# A minibinder for ribosomal protein bL12c

A leucine flanked by an aspartate and a lysine marks this site on large ribosomal subunit protein bL12c, a mostly helical surface where nonpolar side chains lie among basic ones. The binder was a helical miniprotein of 94 residues.

Target sequence: MSTKTNEILDILKSITLLEAAELVSQIEETFGVDASAPVGGGFMAAPGGAGTAAAEIVEEKTTFDVIIEDVASDKRVPVLKVVRNLTSLDLKEAKEAITSLPKVIQQGVSKDDAEASKKQLEDAGAKVKIS

Starting binder: SDEAQRAETDQAVFNVLMEFIDEEPPIDELIRVVERLYRRLRRLKRRASPVNARRIRRIMREARLLIRFLRRKRAKGKPVNLSFVYEALYEMLN

Backbone model:
Amino acid sequence: MSTKTNEILDILKSITLLEAAELVSQIEETFGVDASAPVGGGFMAAPGGAGTAAAEIVEEKTTFDVIIEDVASDKRVPVLKVVRNLTSLDLKEAKEAITSLPKVIQQGVSKDDAEASKKQLEDAGAKVKIS
Amino acid sequence: SDEAQRAETDQAVFNVLMEFIDEEPPIDELIRVVERLYRRLRRLKRRASPVNARRIRRIMREARLLIRFLRRKRAKGKPVNLSFVYEALYEMLN
């Protein structure tokens, strides 16, 4: 057994899960390998956009979340209807989505879908944020 | 206005829906609350415009059907599917 191998093993035994995750990330960066990710997912996305995306820290987002921030008591019915139309939530979930605020009601949608949802919710009387 | 009358009707139904959805009351209380809703809808209909009166009549028919359904379940000693009751109340808001 090489002394280096034993030293690495001892260090691995003593590190936290967070430290192990950081180590895996640094190995991937240093050697240009993806130790655990599907090749198509990370690699294919990189050629399609990452040629310029890695240099564009403020590049335009492609997925958005729609968040209800507030609903007035007298607007709960129209907002509930819009939430039921926009989502597959059952009534209890939809009621919680308009009362346990702020609440993310859509995740990972396109900009156009997020804006359409925001408009419908605002027309019904909700205060809405896209992030 | 017609929009204000519609909103008042919707609020009456919504209050009943919220009472049931969080508390899951026993079937006798379910029946009493929907019967109270029916009586309130009748009062709202008397003051309503022709457009809203037609809508309120539809909602009243649905409430009566729900009352009959609940009374049959109680009479037979059968459990009530509360999700069905919640969706029936929600459909009144259409």
């Amino acid at each position: 057994m090489s002394t280096k191998t034993n030293e690495i093993l001892d260090i691995l035994k003593s590190i936290t899960l967070l430290e192990a995750a950081e180590l895996v990330s640094q190995i991937e960066e240093t050697f240009g390998v993806d130790a655990s990710a599907p090749v198509g997912g990370g690699f294919m996305a990189a050629p399609g956009g990452a040629g310029t995306a890695a240099a564009e820290i403020v590049e335009e987002k492609t997925t958005f979340d729609v968040i209800i921030e507030d609903v007035a008591s007298d607007k709960r019915v129209p907002v509930l209807k819009v939430v039921r139309n926009l989502t597959s939530l059952d009534l209890k979930e939809a009621k919680e989505a308009i009362t346990s605020l702020p609440k993310v009601i859509q995740q990972g949608v396109s900009k156009d879908d997020a804006e359409a949802s925001k408009k419908q919710l605002e027309d019904a009387g909700a205060k809405v944020k896209i992030s | 206005s017609d929009e204000a009358q519609r909103a008042e009707t919707d609020q009456a139904v919504f209050n009943v829906l919220m009472e049931f959805i969080d508390e899951e009351p026993p079937i006798d209380e379910l029946i009493r609350v929907v019967e109270r809703l029916y009586r309130r809808l009748r009062r709202l209909k008397r003051r309503a415009s022709p457009v809203n009166a037609r809508r309120i009549r539809r909602i009243m028919r649905e409430a009566r059907l729900l009352i009959r359904f609940l009374r049959r379940k109680r009479a037979k000693g059968k459990p009530v599917n509360l999700s069905f009751v919640y969706e029936a109340l929600y459909e009144m808001l259409n």

All structures and binding outcomes here were computed, and none was measured. Each trial mutated the baseline, the best binder so far, which initially met the target mainly through helices 1 and 4.

## Trial 1: E87Q

Binder Glu87, on helix 4, formed a salt bridge with target Arg84 and lay against Leu91. The predicted effect of E87Q was negative, and no reliable complex emerged. Glutamine has a similar shape but no charge, suggesting that the ion pair mattered.

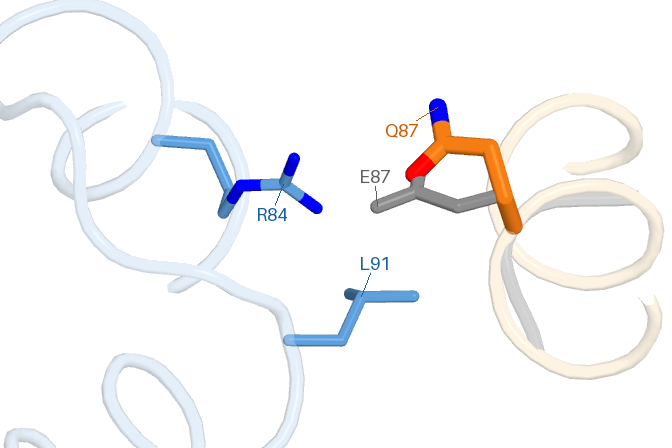
E87Q overlaid on the earlier pose near target Arg84 and Leu91, with the old side chain gray, the new one orange and target residues blue. The close-ups each come from a single predicted structure, whose polar contacts are dashed; a bond that most other predictions lack is treated as absent in the text.

## Trial 2: D10R

On helix 1, binder Asp10 rested against target Val77. D10R brought a large predicted loss and left the binding mode uncertain. Arginine may have been too long here, or repelled by nearby target Lys81.

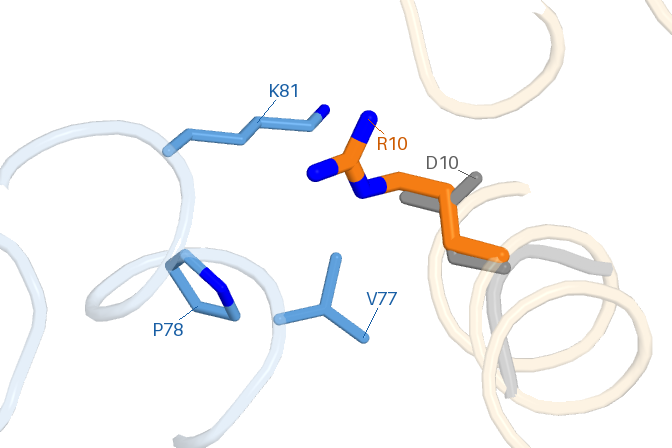
D10R overlaid on the earlier pose, with target Val77, Pro78 and Lys81.

## Trial 3: I21T, E87Q and Y90L

Binder Ile21 touched target Leu91 and Lys92, Glu87 paired with target Arg84, and Tyr90 covered target Leu80, Arg84 and Leu91. The triple mutant was a much poorer predicted binder, with no dependable placement. Smaller side chains may have compounded the lost charge.

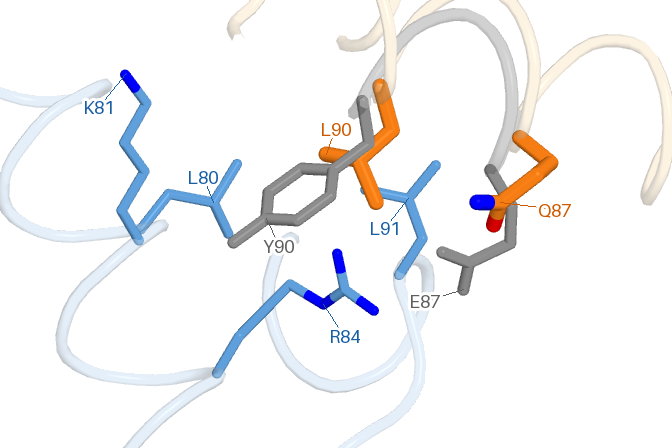
Y90L and E87Q with target Leu80, Lys81, Arg84 and Leu91.

## Trial 4: I21F

I21F put a ring where the binder's helix 1 met target Leu91 and Lys92. The result was a predicted loss, without a trustworthy pose. Phenylalanine is also hydrophobic, so shape was the likelier problem.

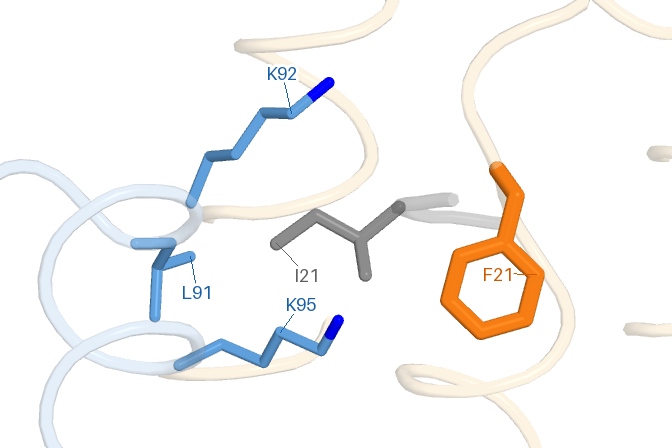
I21F overlaid on the earlier pose, with target Leu91, Lys92 and Lys95.

## Trial 5: F14M

Binder Phe14, on helix 1, lay across target Arg76, Val77 and Leu80. F14M had a negative predicted effect, and its contacts could not be assigned. A flexible chain probably covered this patch less well than a flat ring.

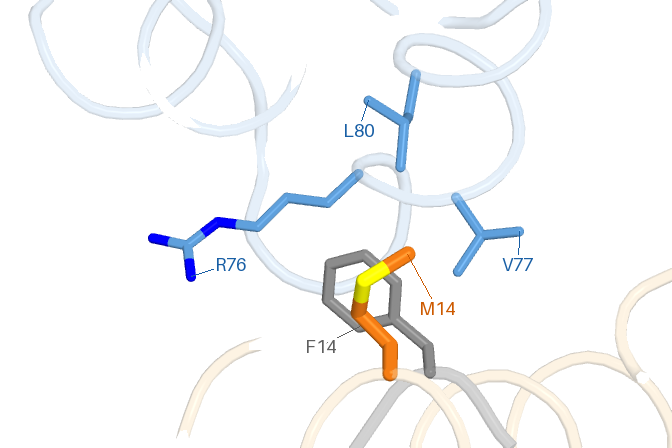
F14M with target Arg76, Val77 and Leu80.

## Trial 6: R6K, M18K and L93R

Binder Arg6 sat near the like charge of target Lys81, and Met18 touched target Lys95. Binder Leu93 contacted target Val77 and made a backbone hydrogen bond with Lys81. The combination produced a large predicted loss and no convincing complex. Exchanging nonpolar residues for positive ones beside target lysines plausibly added repulsion.

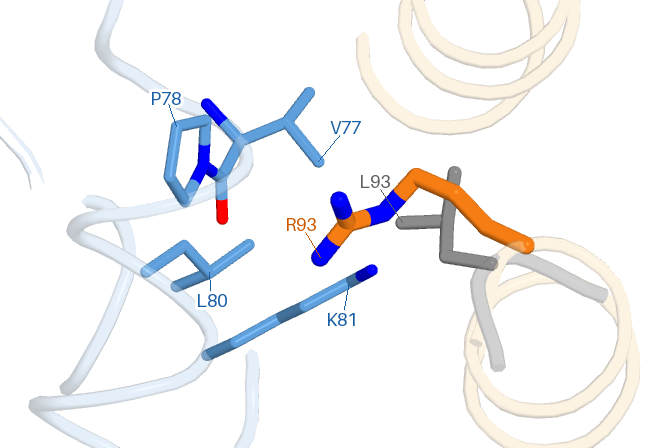
L93R overlaid on the earlier pose, with target Val77, Pro78, Leu80 and Lys81.

## Trial 7: F14L, Y90L and L93M

Binder Phe14, Tyr90 and Leu93 together covered the target's Val77 and Leu80 region. The predicted effect of replacing them was strongly negative, with the pose unresolved. All stayed hydrophobic, so the missing rings may have mattered, though no mutation was isolated.

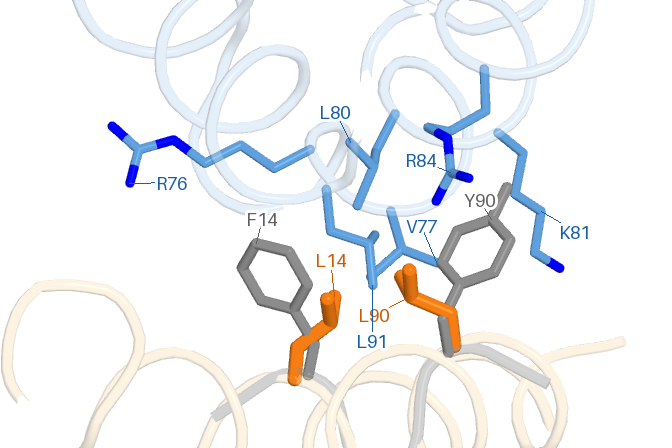
Y90L and F14L overlaid on the earlier pose, with target Arg76, Val77, Leu80, Arg84 and Leu91.

## Trial 8: I21A

I21A shortened the binder side chain lying on target Leu91 and Lys92. This variant was a poorer predicted binder. Ala21 made no lasting contact, and binder Asp22 lost its salt bridge to target Lys95. New contacts, including binder Phe14 with target Ile98, apparently did not compensate.

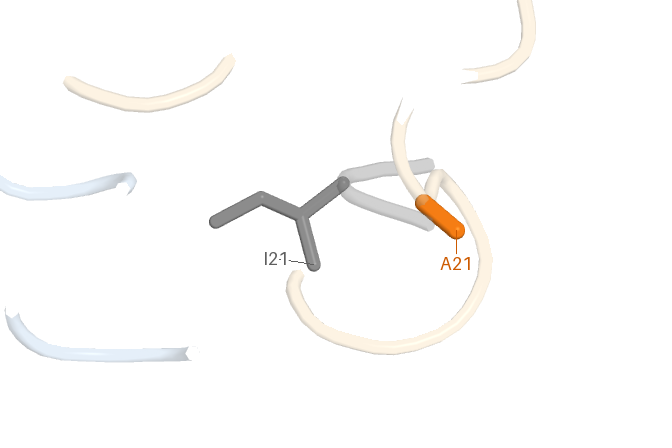
I21A, with the old binder overlaid on the new pose and no target residue close enough to draw.

## Trial 9: Y86R

Binder Tyr86, on helix 4, only grazed target Leu91. Y86R gave a predicted gain and entered the baseline. Arg86 made equally slight contact, leaving the gain unexplained.

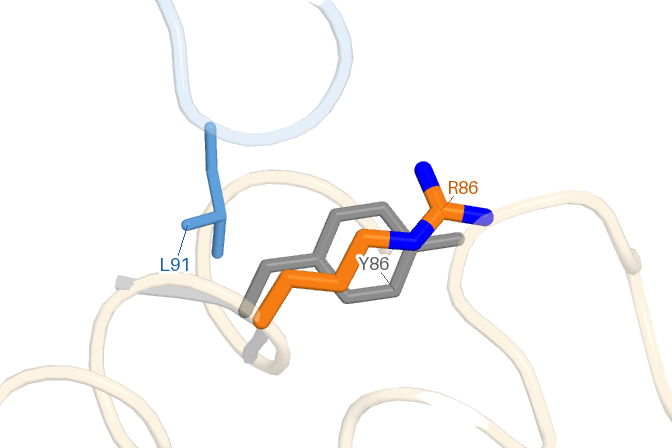
Y86R beside target Leu91.

## Trial 10: F69I, K78R and Y90F

Binder Phe69 on helix 3 and Lys78 in a loop made no regular target contact, while Tyr90 covered target Leu80, Arg84 and Leu91. A large predicted loss followed. Phe90 kept those contacts and added target Lys81, and the other positions remained uninvolved. The contacts offered no explanation, though F69I might have disturbed the binder's own packing.

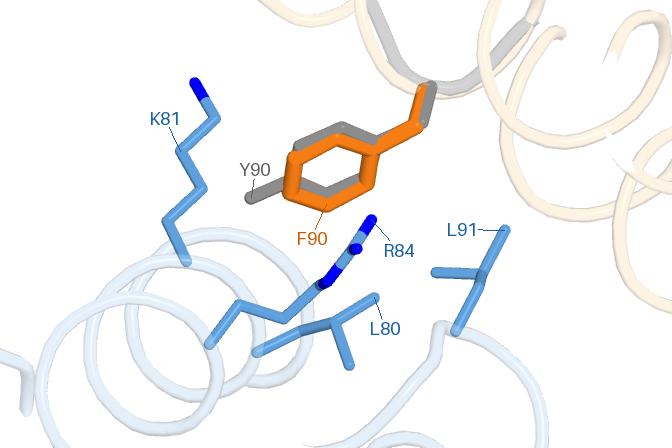
Y90F, with the old binder overlaid on the new pose, near target Leu80, Lys81, Arg84 and Leu91.

## Trial 11: L17M, E87Q and L93F

Binder Leu17, on helix 1, touched target Leu91, Glu87 paired with target Arg84, and Leu93 met target Val77 and Lys81. The mutant was a far poorer predicted binder and could not be placed reliably. E87Q probably contributed, given trial 1.

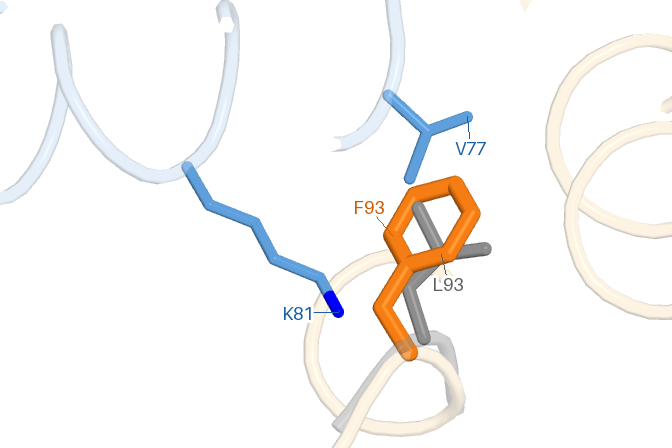
L93F overlaid on the earlier pose, with target Val77 and Lys81.

## Trial 12: I21G

In this baseline, binder Ile21 reached target Leu91, Lys92 and Lys95. The predicted effect of I21G was strongly negative. Gly21 merely brushed target Lys92, and binder Asp22 lost its pairing with target Lys95 as contacts shifted. Glycine probably both removed packing and loosened the helix.

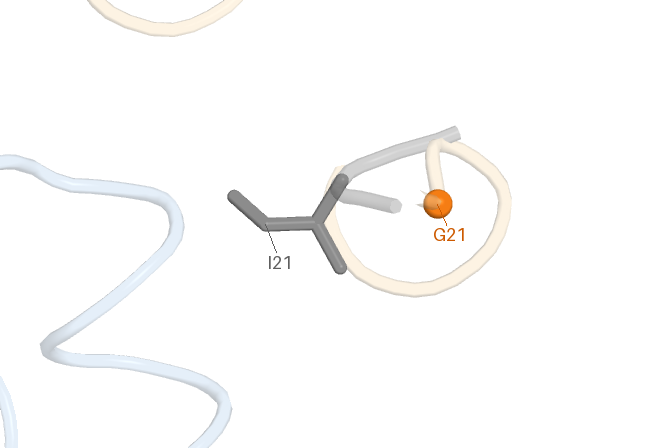
I21G, with the old binder overlaid on the new pose and no target residue within drawing range.

## Trial 13: F14Y

F14Y added a hydroxyl to the binder ring covering target Arg76, Val77 and Leu80. The predicted effect was essentially neutral, and the baseline stood. Tyr14 kept target Val77 and Leu80 but not Arg76, suggesting that the ring supplied the useful packing.

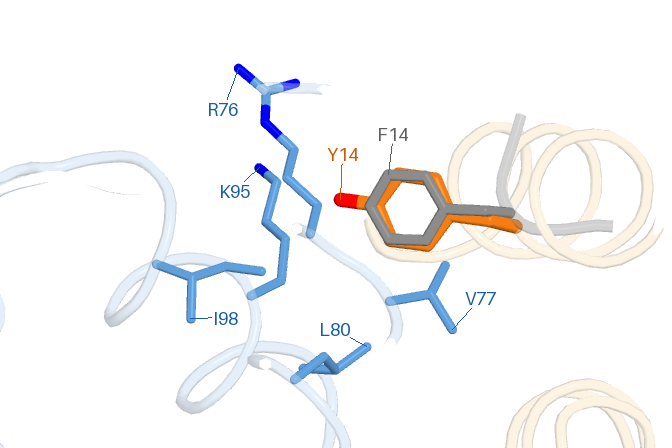
F14Y with target Arg76, Val77, Leu80, Lys95 and Ile98.

## Trial 14: D22E, E87Q and L93Q

Binder Asp22, on helix 1, paired with target Lys92 and Lys95, close to the like-charged Glu96. Binder Glu87 paired with target Arg84, and Leu93 rested on target Val77. These mutations gave a large predicted loss and no settled pose. The glutamines removed a charge and a nonpolar side chain, so D22E could not be judged separately.

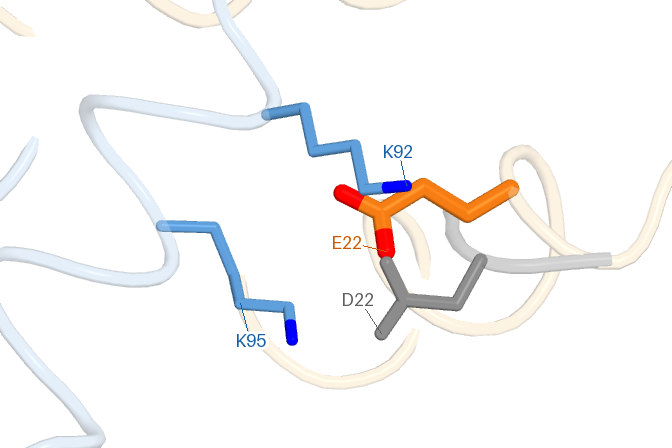
D22E overlaid on the earlier pose, with target Lys92 and Lys95.

## Trial 15: D10W, R86E and L93F

Binder Asp10 and Leu93 both touched target Val77, while Arg86 skimmed target Leu91. This was a much poorer predicted binder, with an uncertain orientation. The new rings may have crowded target Val77, although the charge reversal could also have contributed.

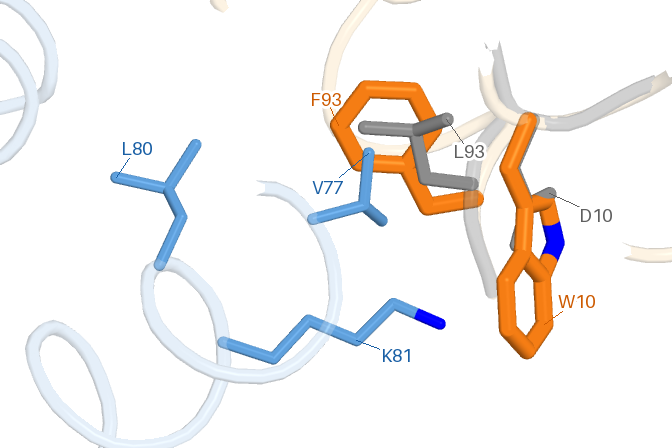
D10W and L93F overlaid on the earlier pose, with target Val77, Leu80 and Lys81.

## Trial 16: Q11E, L17Y and Y90M

Binder Gln11 made glancing contact with target Ser73, while Leu17 and Tyr90 both lay against target Leu91. The predicted loss was large, and no credible complex formed. Adding a ring on one helix and removing one from the other may have spoiled the fit around target Leu91.

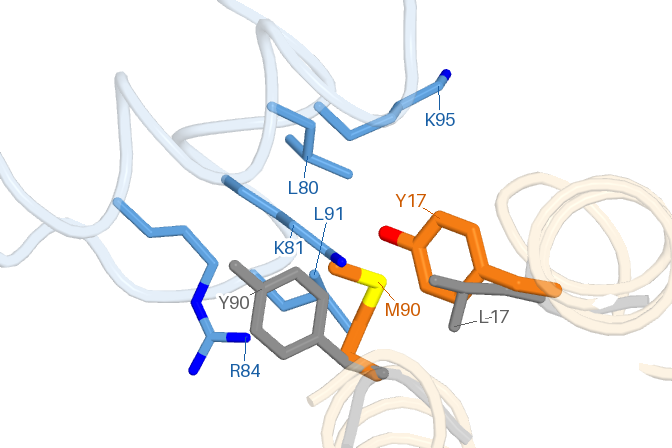
Y90M and L17Y with target Leu80, Lys81, Arg84, Leu91 and Lys95.

## Trial 17: E19K, K78R and Y90F

Binder Glu19 and Lys78 had no regular target partners, and Tyr90 covered target Leu80, Arg84 and Leu91. The predicted effect was positive, and all three mutations were carried forward.

Binder Lys19 stayed uninvolved, while Phe90 added target Lys81. Binder Arg78 formed a salt bridge with target Asp34 and a hydrogen bond with Ser36, and binder Arg61 paired with the target's own Glu19. These ion pairs may have helped. Since trial 10 shared K78R and Y90F, the difference pointed to adding E19K, omitting F69I, or both.

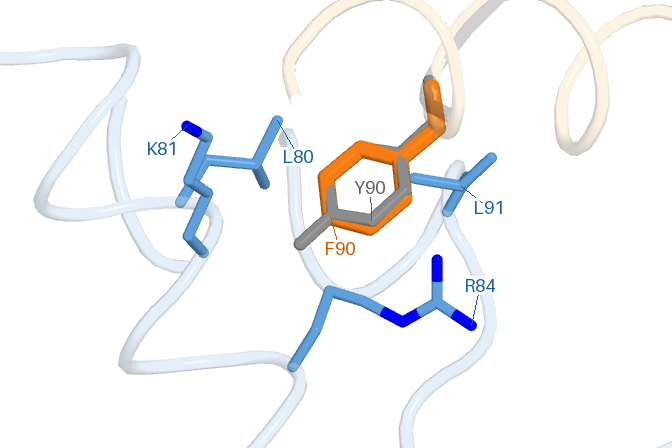
Y90F, with the old binder overlaid on the new pose, near target Leu80, Lys81, Arg84 and Leu91.

## Trial 18: F14Y, V33T and S83R

Binder Phe14 covered target Arg76, Val77 and Leu80, while Val33 on helix 2 and Ser83 on helix 4 lacked lasting target contacts. The variant was a better predicted binder and became the baseline.

Binder Tyr14 kept the ring's contacts, Thr33 stayed uninvolved, and Arg78 lost its hydrogen bond to target Ser36. Binder Arg83 formed a salt bridge with target Asp90, a plausible source of the gain, although S83R was never tried alone.

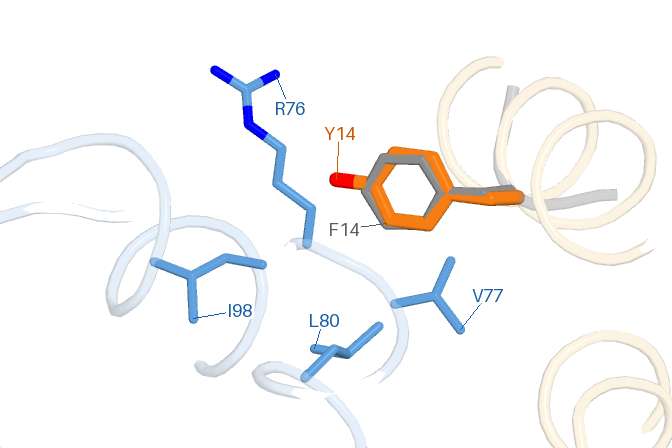
F14Y with target Arg76, Val77, Leu80 and Ile98.

## The final design

The best design carried F14Y, E19K, V33T, K78R, S83R, Y86R and Y90F. It was a far better predicted binder than the start, with a confidently modelled interface.

Final binder: SDEAQRAETDQAVYNVLMKFIDEEPPIDELIRTVERLYRRLRRLKRRASPVNARRIRRIMREARLLIRFLRRKRAKGRPVNLRFVREALFEMLN

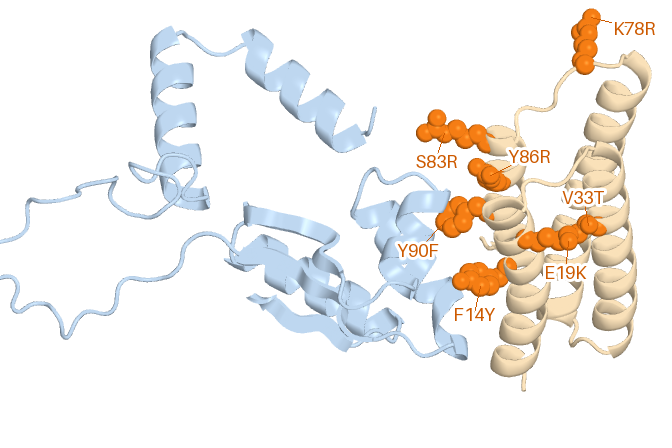
The final complex, with the target pale blue, the binder pale orange and mutated side chains as orange spheres.

## What this target wants from a binder

The predictions favored nonpolar packing over target Val77, Leu80 and Leu91. Binder position 14 suited phenylalanine or tyrosine, and position 21 preferred isoleucine to every alternative tried. A ring at 90 and leucines at 17 and 93 also appeared useful, though these positions changed only in combinations.

Around that patch, the predictions favored complementary charges: binder Glu87 facing target Arg84 and, less directly tested, Asp22 facing target Lys95 and Arg83 facing target Asp90. Arginine was preferred to tyrosine at binder position 86, without an evident contact to explain it.

The models argued against neutralizing binder Glu87, shrinking or enlarging Ile21, removing the ring at 14, and placing arginine at 10, near target Lys81.